# Lab notebook: a nanobody against a response regulator receiver domain

The target is a response regulator receiver domain-containing protein from Alphaproteobacteria, possibly one domain of it.

Target sequence, numbered sequentially: MDMCDLVEEAGFEAVLARDADHAIAILTGRLDITIVFTDIDMPGSMNGLKLAAAIRERWPPIEIIITTAGLAPDLSSLPARAIFLPKPLVPDDAIRTLQTLAP

Starting nanobody, also numbered sequentially: QVQLVESGGGLAQAGGSLRLSCAASGRSISSYTMAWFRQPPGKEREFVAAGDRSGGNTYYADSVKGRFTISRDNAKNTVYLQMNSLKPEDTAVYYCAASAVWVGDLERFVDYWGQGTQVTVSS

Every structure and every outcome below is computed; nothing here has been measured at the bench.

## Trial 1

The edit is valine 103 to threonine, in the binder's CDR3 loop. In the starting design, which is the first running best, Val103 rests against the target's Ile83, a strand residue.

The modelled interface neither gains nor loses appreciably, and the starting design remains the running best. Thr103 still sits against Ile83, and its side chain adds a hydrogen bond to the backbone of the target's Ala82. Threonine is close to valine in size but more polar, so the new hydrogen bond may simply offset some lost greasy character beside Ile83.

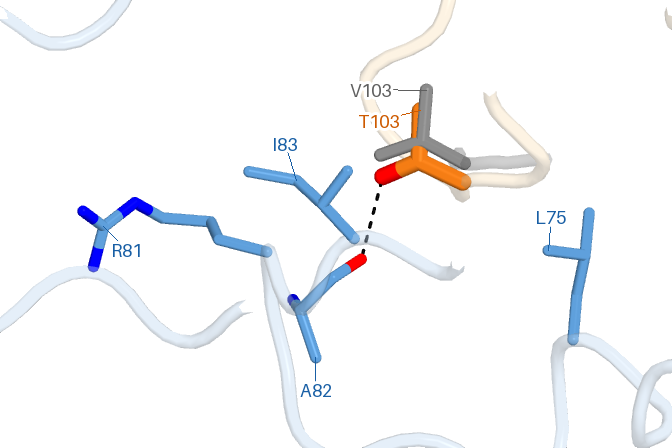
Valine 103 to threonine, with the old side chain in gray, the new one in orange and the target's Leu75, Arg81, Ala82 and Ile83 in blue. Only one of the repeated predictions is pictured each time, with dashes for its possible hydrogen bonds; the description keeps to bonds found in a majority of the models.

## Trial 2

The edit is arginine 53 to lysine, in CDR2. Arg53 lies over the target's Pro86, and its side chain hydrogen-bonds to the backbone of the target's Lys87, in the loop that follows the Phe84 strand.

This time the modelled interface deteriorates, and the edit is dropped. Lys53 nonetheless shows the same two contacts, so the contact picture does not explain the loss. One possibility is that arginine's larger, flatter charged group covers the proline more fully than lysine's single amino group can.

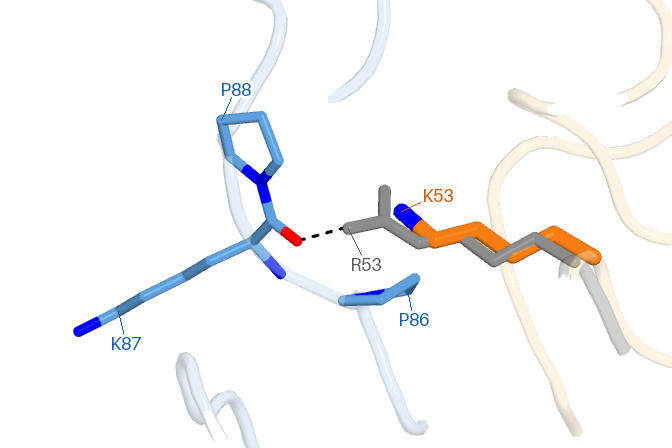
Arginine 53 to lysine, shown with the target's Pro86, Lys87 and Pro88.

## Trial 3

The edit is aspartate 111 to tyrosine, near the end of CDR3. Asp111 has a mixed position: it forms a salt bridge with the target's Arg96, yet its negative charge also sits close to that of the target's Asp93. Both target residues belong to the same helix.

The prediction barely moves, and the running best is unchanged. Tyr111 lies against the target's Arg96 and Thr97, and hydrogen-bonds to Thr97 through both that residue's side chain and its backbone. It gives up the salt bridge but also removes the clash of like charges, and these effects may roughly cancel.

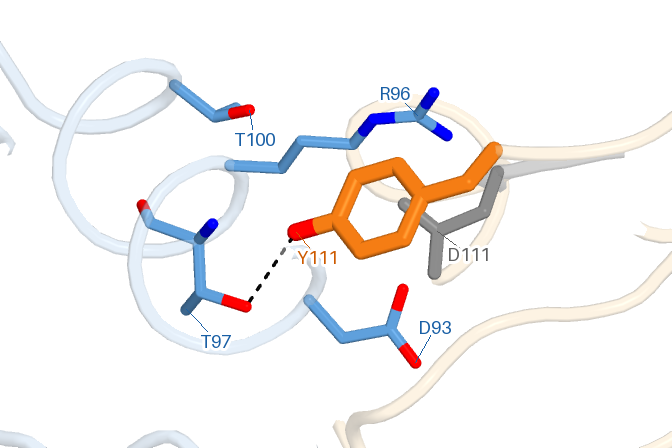
Aspartate 111 to tyrosine, shown with the target's Asp93, Arg96, Thr97 and Thr100.

## Trial 4

Two edits come together: tyrosine 32 to isoleucine in CDR1, and tryptophan 102 to proline in CDR3. Tyr32 only grazes the target's Asp93. Trp102 is far busier. Its ring covers the target's Ala72, Leu75 and Phe84, its side chain hydrogen-bonds to the backbone of Pro73, and its own backbone hydrogen-bonds with that of Phe84.

The modelled interface deteriorates sharply, and neither edit is kept. The model no longer places the pair reliably, so no new contacts can be read. Proline has neither the indole ring nor a backbone N-H to offer, which probably matters here, though the trial cannot separate its effect from that of Ile32.

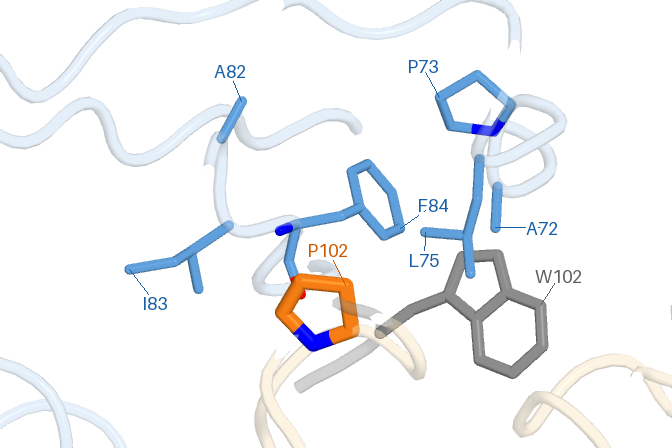
Tryptophan 102 to proline, with the variant laid onto the earlier design's pose beside the target's Ala72, Pro73, Leu75, Ala82, Ile83 and Phe84.

## Trial 5

The edit is alanine 100 to phenylalanine, in CDR3. Ala100 is a small residue resting against the target's Asp93.

The result is a steep decline in the modelled interface, and Ala100 stays in the running best. The binding pose becomes too uncertain to describe contacts for Phe100. A likely reason is size and character: a large, nonpolar ring is hard to place where a small side chain sat beside a charged aspartate.

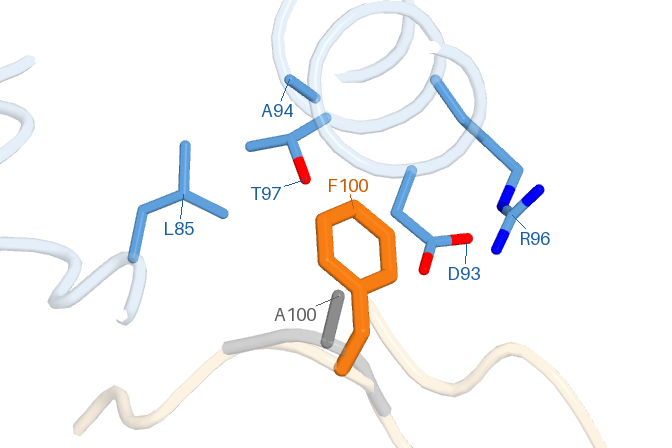
Alanine 100 to phenylalanine, shown with the target's Leu85, Asp93, Ala94, Arg96 and Thr97.

## Trial 6

Two CDR3 edits are made at once: arginine 108 to glycine, and aspartate 111 to glutamate. Arg108 lies against the target's Thr100, and its side chain hydrogen-bonds to that residue's backbone. Asp111 has the salt bridge with Arg96 and the uneasy closeness to Asp93 described earlier.

Together they make the modelled interface much worse, and both are discarded. No trustworthy pose emerges. Glycine removes all of Arg108's side-chain contacts, while glutamate at least keeps the negative charge, so the loss of arginine is the more natural suspect. The pairing leaves that unproven.

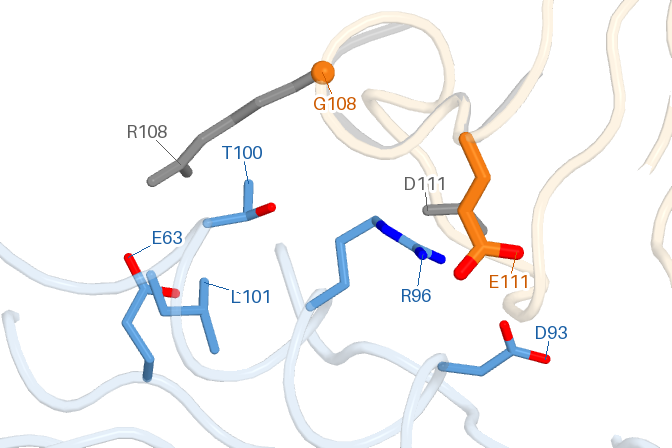
Aspartate 111 to glutamate and arginine 108 to glycine, with the variant laid onto the earlier design's pose beside the target's Glu63, Asp93, Arg96, Thr100 and Leu101.

## Trial 7

The edits are asparagine 57 to valine in CDR2 and valine 103 to leucine in CDR3. Asn57's side chain hydrogen-bonds to the backbone of the target's Ala72, in the loop before the Leu75 helix. Val103 rests on Ile83.

The modelled interface deteriorates, and the starting design is still the running best. Neither new residue can be placed with confidence. Valine cannot form the side-chain hydrogen bond that asparagine made, which may contribute, but the slightly larger Leu103 could be at fault as well.

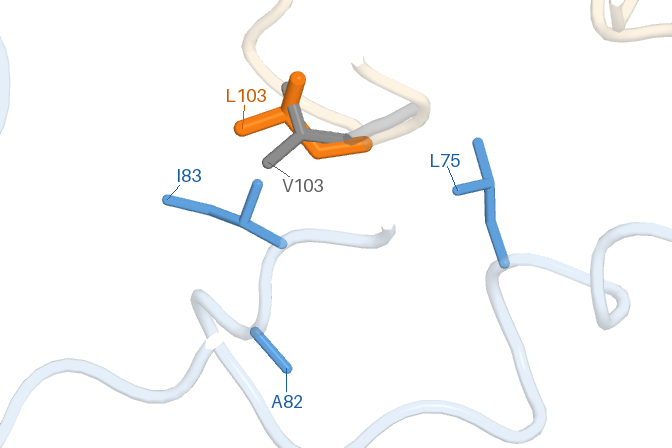
Valine 103 to leucine, shown with the target's Leu75, Ala82 and Ile83.

## Trial 8

Two edits are combined: asparagine 57 to glutamine in CDR2, and alanine 100 to proline in CDR3. As before, Asn57 hydrogen-bonds to the backbone of Ala72, and Ala100 touches Asp93.

Here the modelled interface improves, and the design carrying Gln57 and Pro100 becomes the running best. Gln57 trades the hydrogen bond for contact with the target's Ala72, Pro73 and Asp74. Pro100 keeps its place against Asp93, and the binder's Asp52 now touches Ala72. The longer glutamine may reach more of the loop, while proline may stiffen CDR3; which edit matters more is not resolved.

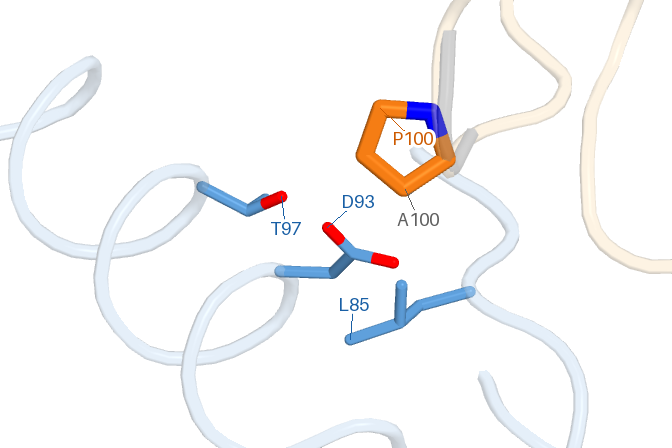
Alanine 100 to proline, shown with the target's Leu85, Asp93 and Thr97.

## Trial 9

The edit is phenylalanine 109 to tryptophan, in CDR3 of the new running best. Phe109 sits among the target's Ile83, Thr97, Thr100 and Leu101, a mostly greasy patch between strand and helix.

The modelled interface deteriorates severely, so Phe109 is retained. Trp109 touches the same four residues, but the salt bridge between the binder's Arg108 and the target's Glu63 disappears. Tryptophan's extra bulk may disturb its neighbor, although the listed contacts alone hardly account for so large a drop.

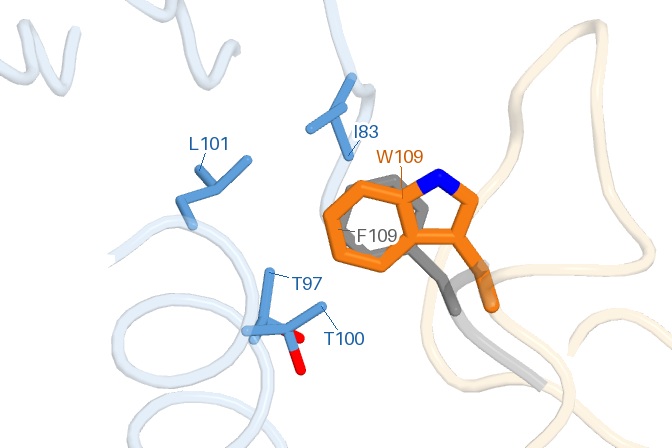
Phenylalanine 109 to tryptophan, shown with the target's Ile83, Thr97, Thr100 and Leu101.

## Trial 10

The edit is tyrosine 59 to leucine, at the CDR2 end of the binding surface. Tyr59 lies against the target's Leu75.

There is no real change in the modelled interface, and the running best keeps its tyrosine. Leu59 makes only marginal contact with Leu75. Since the weaker touch costs so little, this contact probably adds little to the predicted binding.

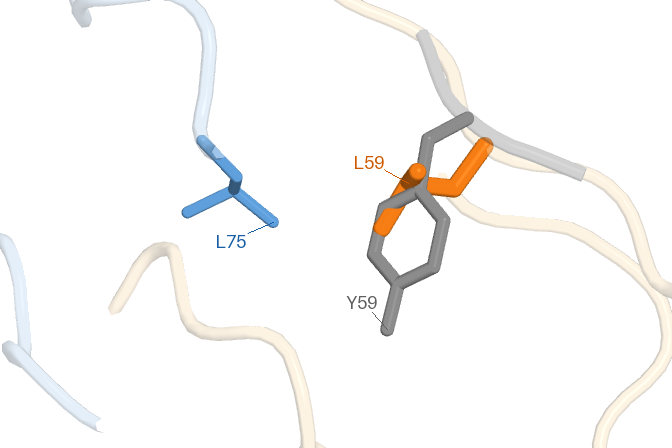
Tyrosine 59 to leucine, shown with the target's Leu75.

## Trial 11

The edit is phenylalanine 109 to asparagine. The starting point is again the aromatic side chain set among Ile83, Thr97, Thr100 and Leu101.

The modelled interface collapses to a far worse state, and the edit goes no further. Asn109 has no dependable position in the model. Asparagine is smaller and polar, and so is poorly suited to replace a greasy ring beside isoleucine and leucine.

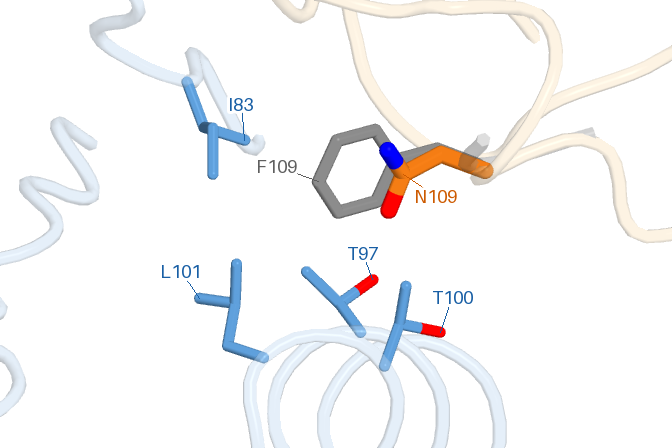
Phenylalanine 109 to asparagine, with the variant laid onto the earlier design's pose beside the target's Ile83, Thr97, Thr100 and Leu101.

## Trial 12

The edit is glutamine 57 to phenylalanine, in CDR2. In the running best, Gln57 touches Ala72, Pro73 and Asp74 of the target loop.

The modelled interface deteriorates, and Gln57 is kept. Phe57 still meets Pro73 and Asp74 but no longer Ala72. A nonpolar ring can lie well on proline, yet it offers nothing polar to the neighboring aspartate, which may be why it suits this spot less than glutamine.

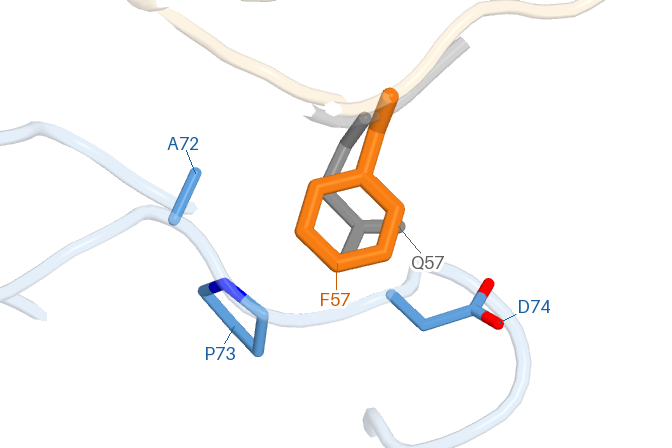
Glutamine 57 to phenylalanine, shown with the target's Ala72, Pro73 and Asp74.

## Trial 13

The edits are aspartate 52 to phenylalanine in CDR2 and tryptophan 102 to arginine in CDR3. Asp52 touches Ala72. Trp102 covers Ala72, Leu75 and Phe84 while hydrogen-bonding to the backbones of Pro73 and Phe84.

The pair makes the modelled interface worse, and the running best stands. Phe52 turns to Leu75. Arg102 keeps both hydrogen bonds and its contact with Leu75 and Phe84, but loses Ala72. Nearby, Arg53 drops its hydrogen bond to the backbone of Lys87, and Gln57 leaves Ala72 and Pro73. The new bulk at position 52 may crowd these CDR2 neighbors, though Arg102 may share the blame.

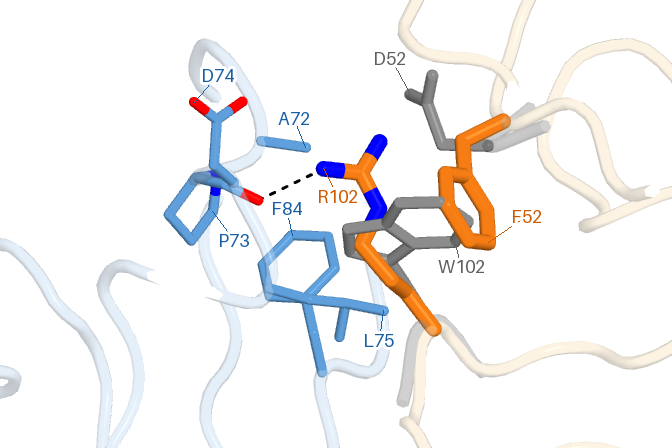
Tryptophan 102 to arginine and aspartate 52 to phenylalanine, shown with the target's Ala72, Pro73, Asp74, Leu75 and Phe84.

## Trial 14

The edits are serine 54 to glutamine in CDR2 and phenylalanine 109 to isoleucine in CDR3. Ser54 is at the margin, just brushing the target's Leu71, whereas Phe109 spans Ile83, Thr97, Thr100 and Leu101.

The modelled interface suffers a large deterioration, and neither edit is carried forward. Gln54 finds no lasting contact. Ile109 touches only Ile83, and the binder's Arg108 now sits near the like-charged Arg81 of the target. Isoleucine is greasy but lacks the reach of a phenyl ring, a plausible cause that the second edit keeps from being certain.

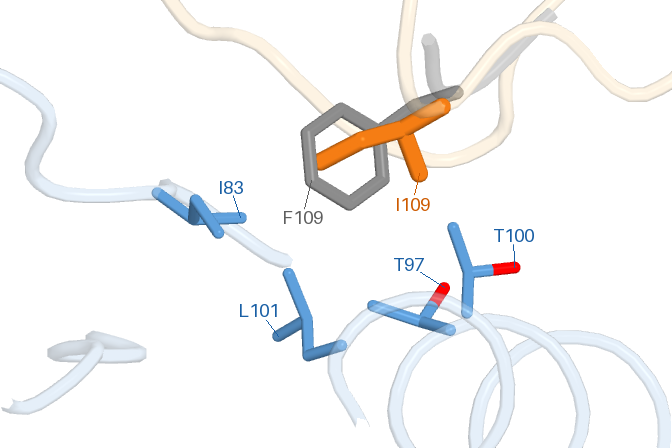
Phenylalanine 109 to isoleucine, shown with the target's Ile83, Thr97, Thr100 and Leu101.

## Trial 15

The edits are glutamine 57 to histidine in CDR2 and phenylalanine 109 to leucine in CDR3. Gln57 holds its place on Ala72, Pro73 and Asp74, and Phe109 on its four-residue patch.

Again the modelled interface deteriorates greatly, leaving the running best as it was. Neither His57 nor Leu109 is placed well enough to describe. Leucine is nonpolar but not aromatic, so it may fill the patch less completely than phenylalanine. The contribution of His57 remains unknown.

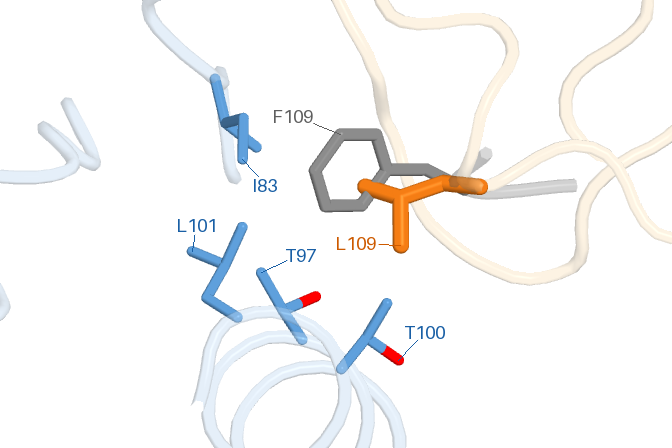
Phenylalanine 109 to leucine, shown with the target's Ile83, Thr97, Thr100 and Leu101.

## Trial 16

The edit is aspartate 52 to tryptophan, in CDR2. Asp52 is a compact residue touching Ala72.

The modelled interface becomes far worse, and Asp52 remains. Trp52 actually gains contacts, meeting Ala72, Phe84 and Pro86. The cost appears elsewhere in the binder: Tyr32 loses a hydrogen bond to Asp93, Arg53 loses its hydrogen bond to the backbone of Lys87, and Gln57 leaves Ala72. The large ring probably wins its own contacts by displacing better ones.

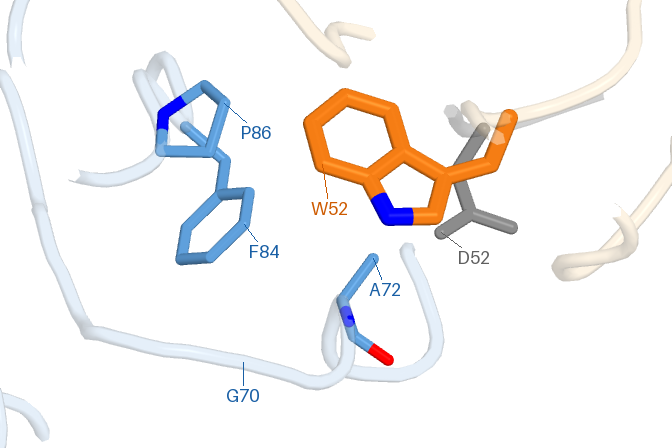
Aspartate 52 to tryptophan, shown with the target's Gly70, Ala72, Phe84 and Pro86.

## Trial 17

The edit is glycine 104 to phenylalanine, in CDR3. Gly104 has no side chain and makes only slight contact with the target's Leu75.

The modelled interface improves, and the design with Phe104 becomes the running best. Phe104 now lies firmly against Leu75, while Gln57 gives up Ala72 but keeps Pro73 and Asp74. A greasy ring meeting an exposed leucine is a sensible reason for the gain, which evidently outweighs the lost Ala72 contact in the model.

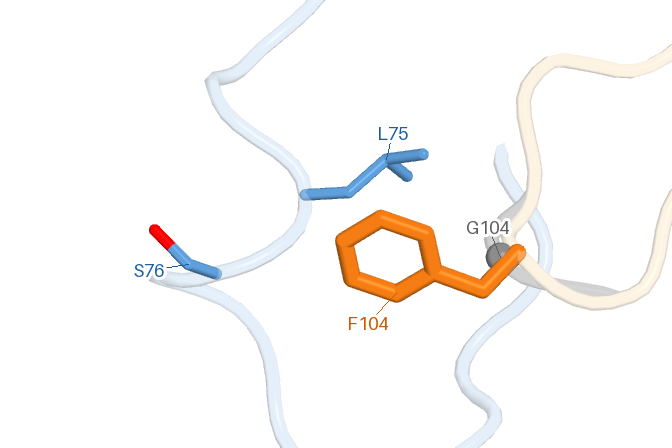
Glycine 104 to phenylalanine, shown with the target's Leu75 and Ser76.

## Trial 18

The edits are glutamine 57 to serine in CDR2 and valine 101 to proline in CDR3. Gln57 now touches Pro73 and Asp74. Val101 is buried against the target's Ile83, Leu85 and Thr97.

The modelled interface deteriorates drastically, and both edits are rejected. The binder settles into a different pose, in which Ser57 touches Leu75 and Pro101 has no stable contact. Losing valine's greasy contacts may be part of the cause, but the shifted pose and the paired edit prevent a firm assignment.

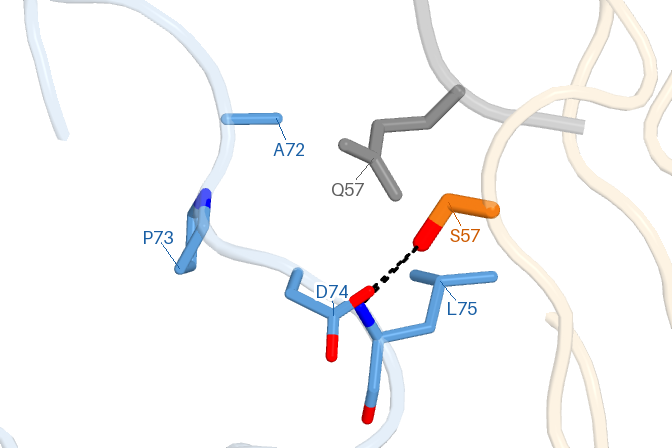
Glutamine 57 to serine, shown with the target's Ala72, Pro73, Asp74 and Leu75.

## The overall best

The best design is the one from trial 17. It differs from the start by Gln57, Pro100 and Phe104, and its modelled interface is far better than the starting one, with moderate confidence in the pose.

Final nanobody: QVQLVESGGGLAQAGGSLRLSCAASGRSISSYTMAWFRQPPGKEREFVAAGDRSGGQTYYADSVKGRFTISRDNAKNTVYLQMNSLKPEDTAVYYCAASPVWVFDLERFVDYWGQGTQVTVSS

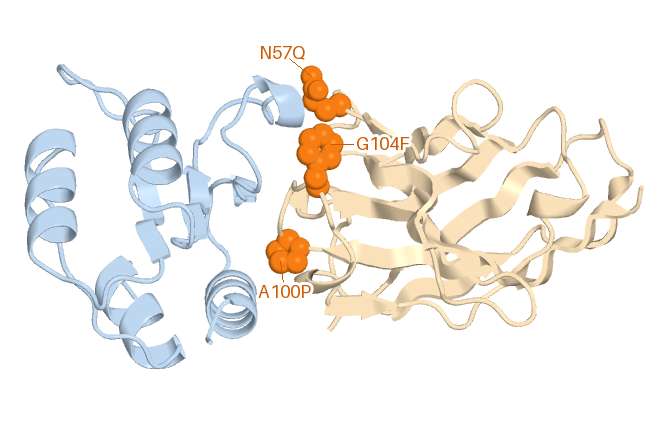
The whole final complex, with the target in pale blue, the binder in pale orange and the side chains that differ from the start as orange spheres.

## What this target wants from a binder

The predictions favor a greasy CDR3 core. Position 109 is the clearest case: phenylalanine suits the patch formed by Ile83, Thr97, Thr100 and Leu101, while larger tryptophan and polar asparagine each fail badly on their own. Isoleucine and leucine also fare badly, though each came with a second edit. Val101 fills a neighboring greasy site, and its replacement by proline was tested only in a pair. Val103 tolerates threonine; leucine there remains unresolved.

Around Leu75, the predictions favor an aromatic ring at position 104. Trp102 combines broad contact with hydrogen bonds, and both designs that replace it do worse, though always with another edit. Tyr59 appears more replaceable.

Along the loop from Ala72 to Asp74, a polar, medium-length glutamine at position 57 is a reasonable choice. Phenylalanine there is worse; valine, histidine and serine appeared only in losing pairs. Position 52 should stay compact, since tryptophan disrupts its neighbors and phenylalanine also fared poorly, in a pair. Position 53 favors arginine over lysine, even though the contacts look alike.

Near Asp93, large greasy bulk at position 100 is best avoided, while proline is acceptable and perhaps helpful. Arg27 forms salt bridges with Asp92 and Asp93 in the final model, so positive charge makes sense there, though no trial tests it. Arg108 is probably worth keeping, on the evidence of one paired trial. Position 111 is more open, since tyrosine matches aspartate.

The broadest lesson is that adding contacts is not enough: a new side chain helps the prediction only when its neighbors can keep the contacts that matter.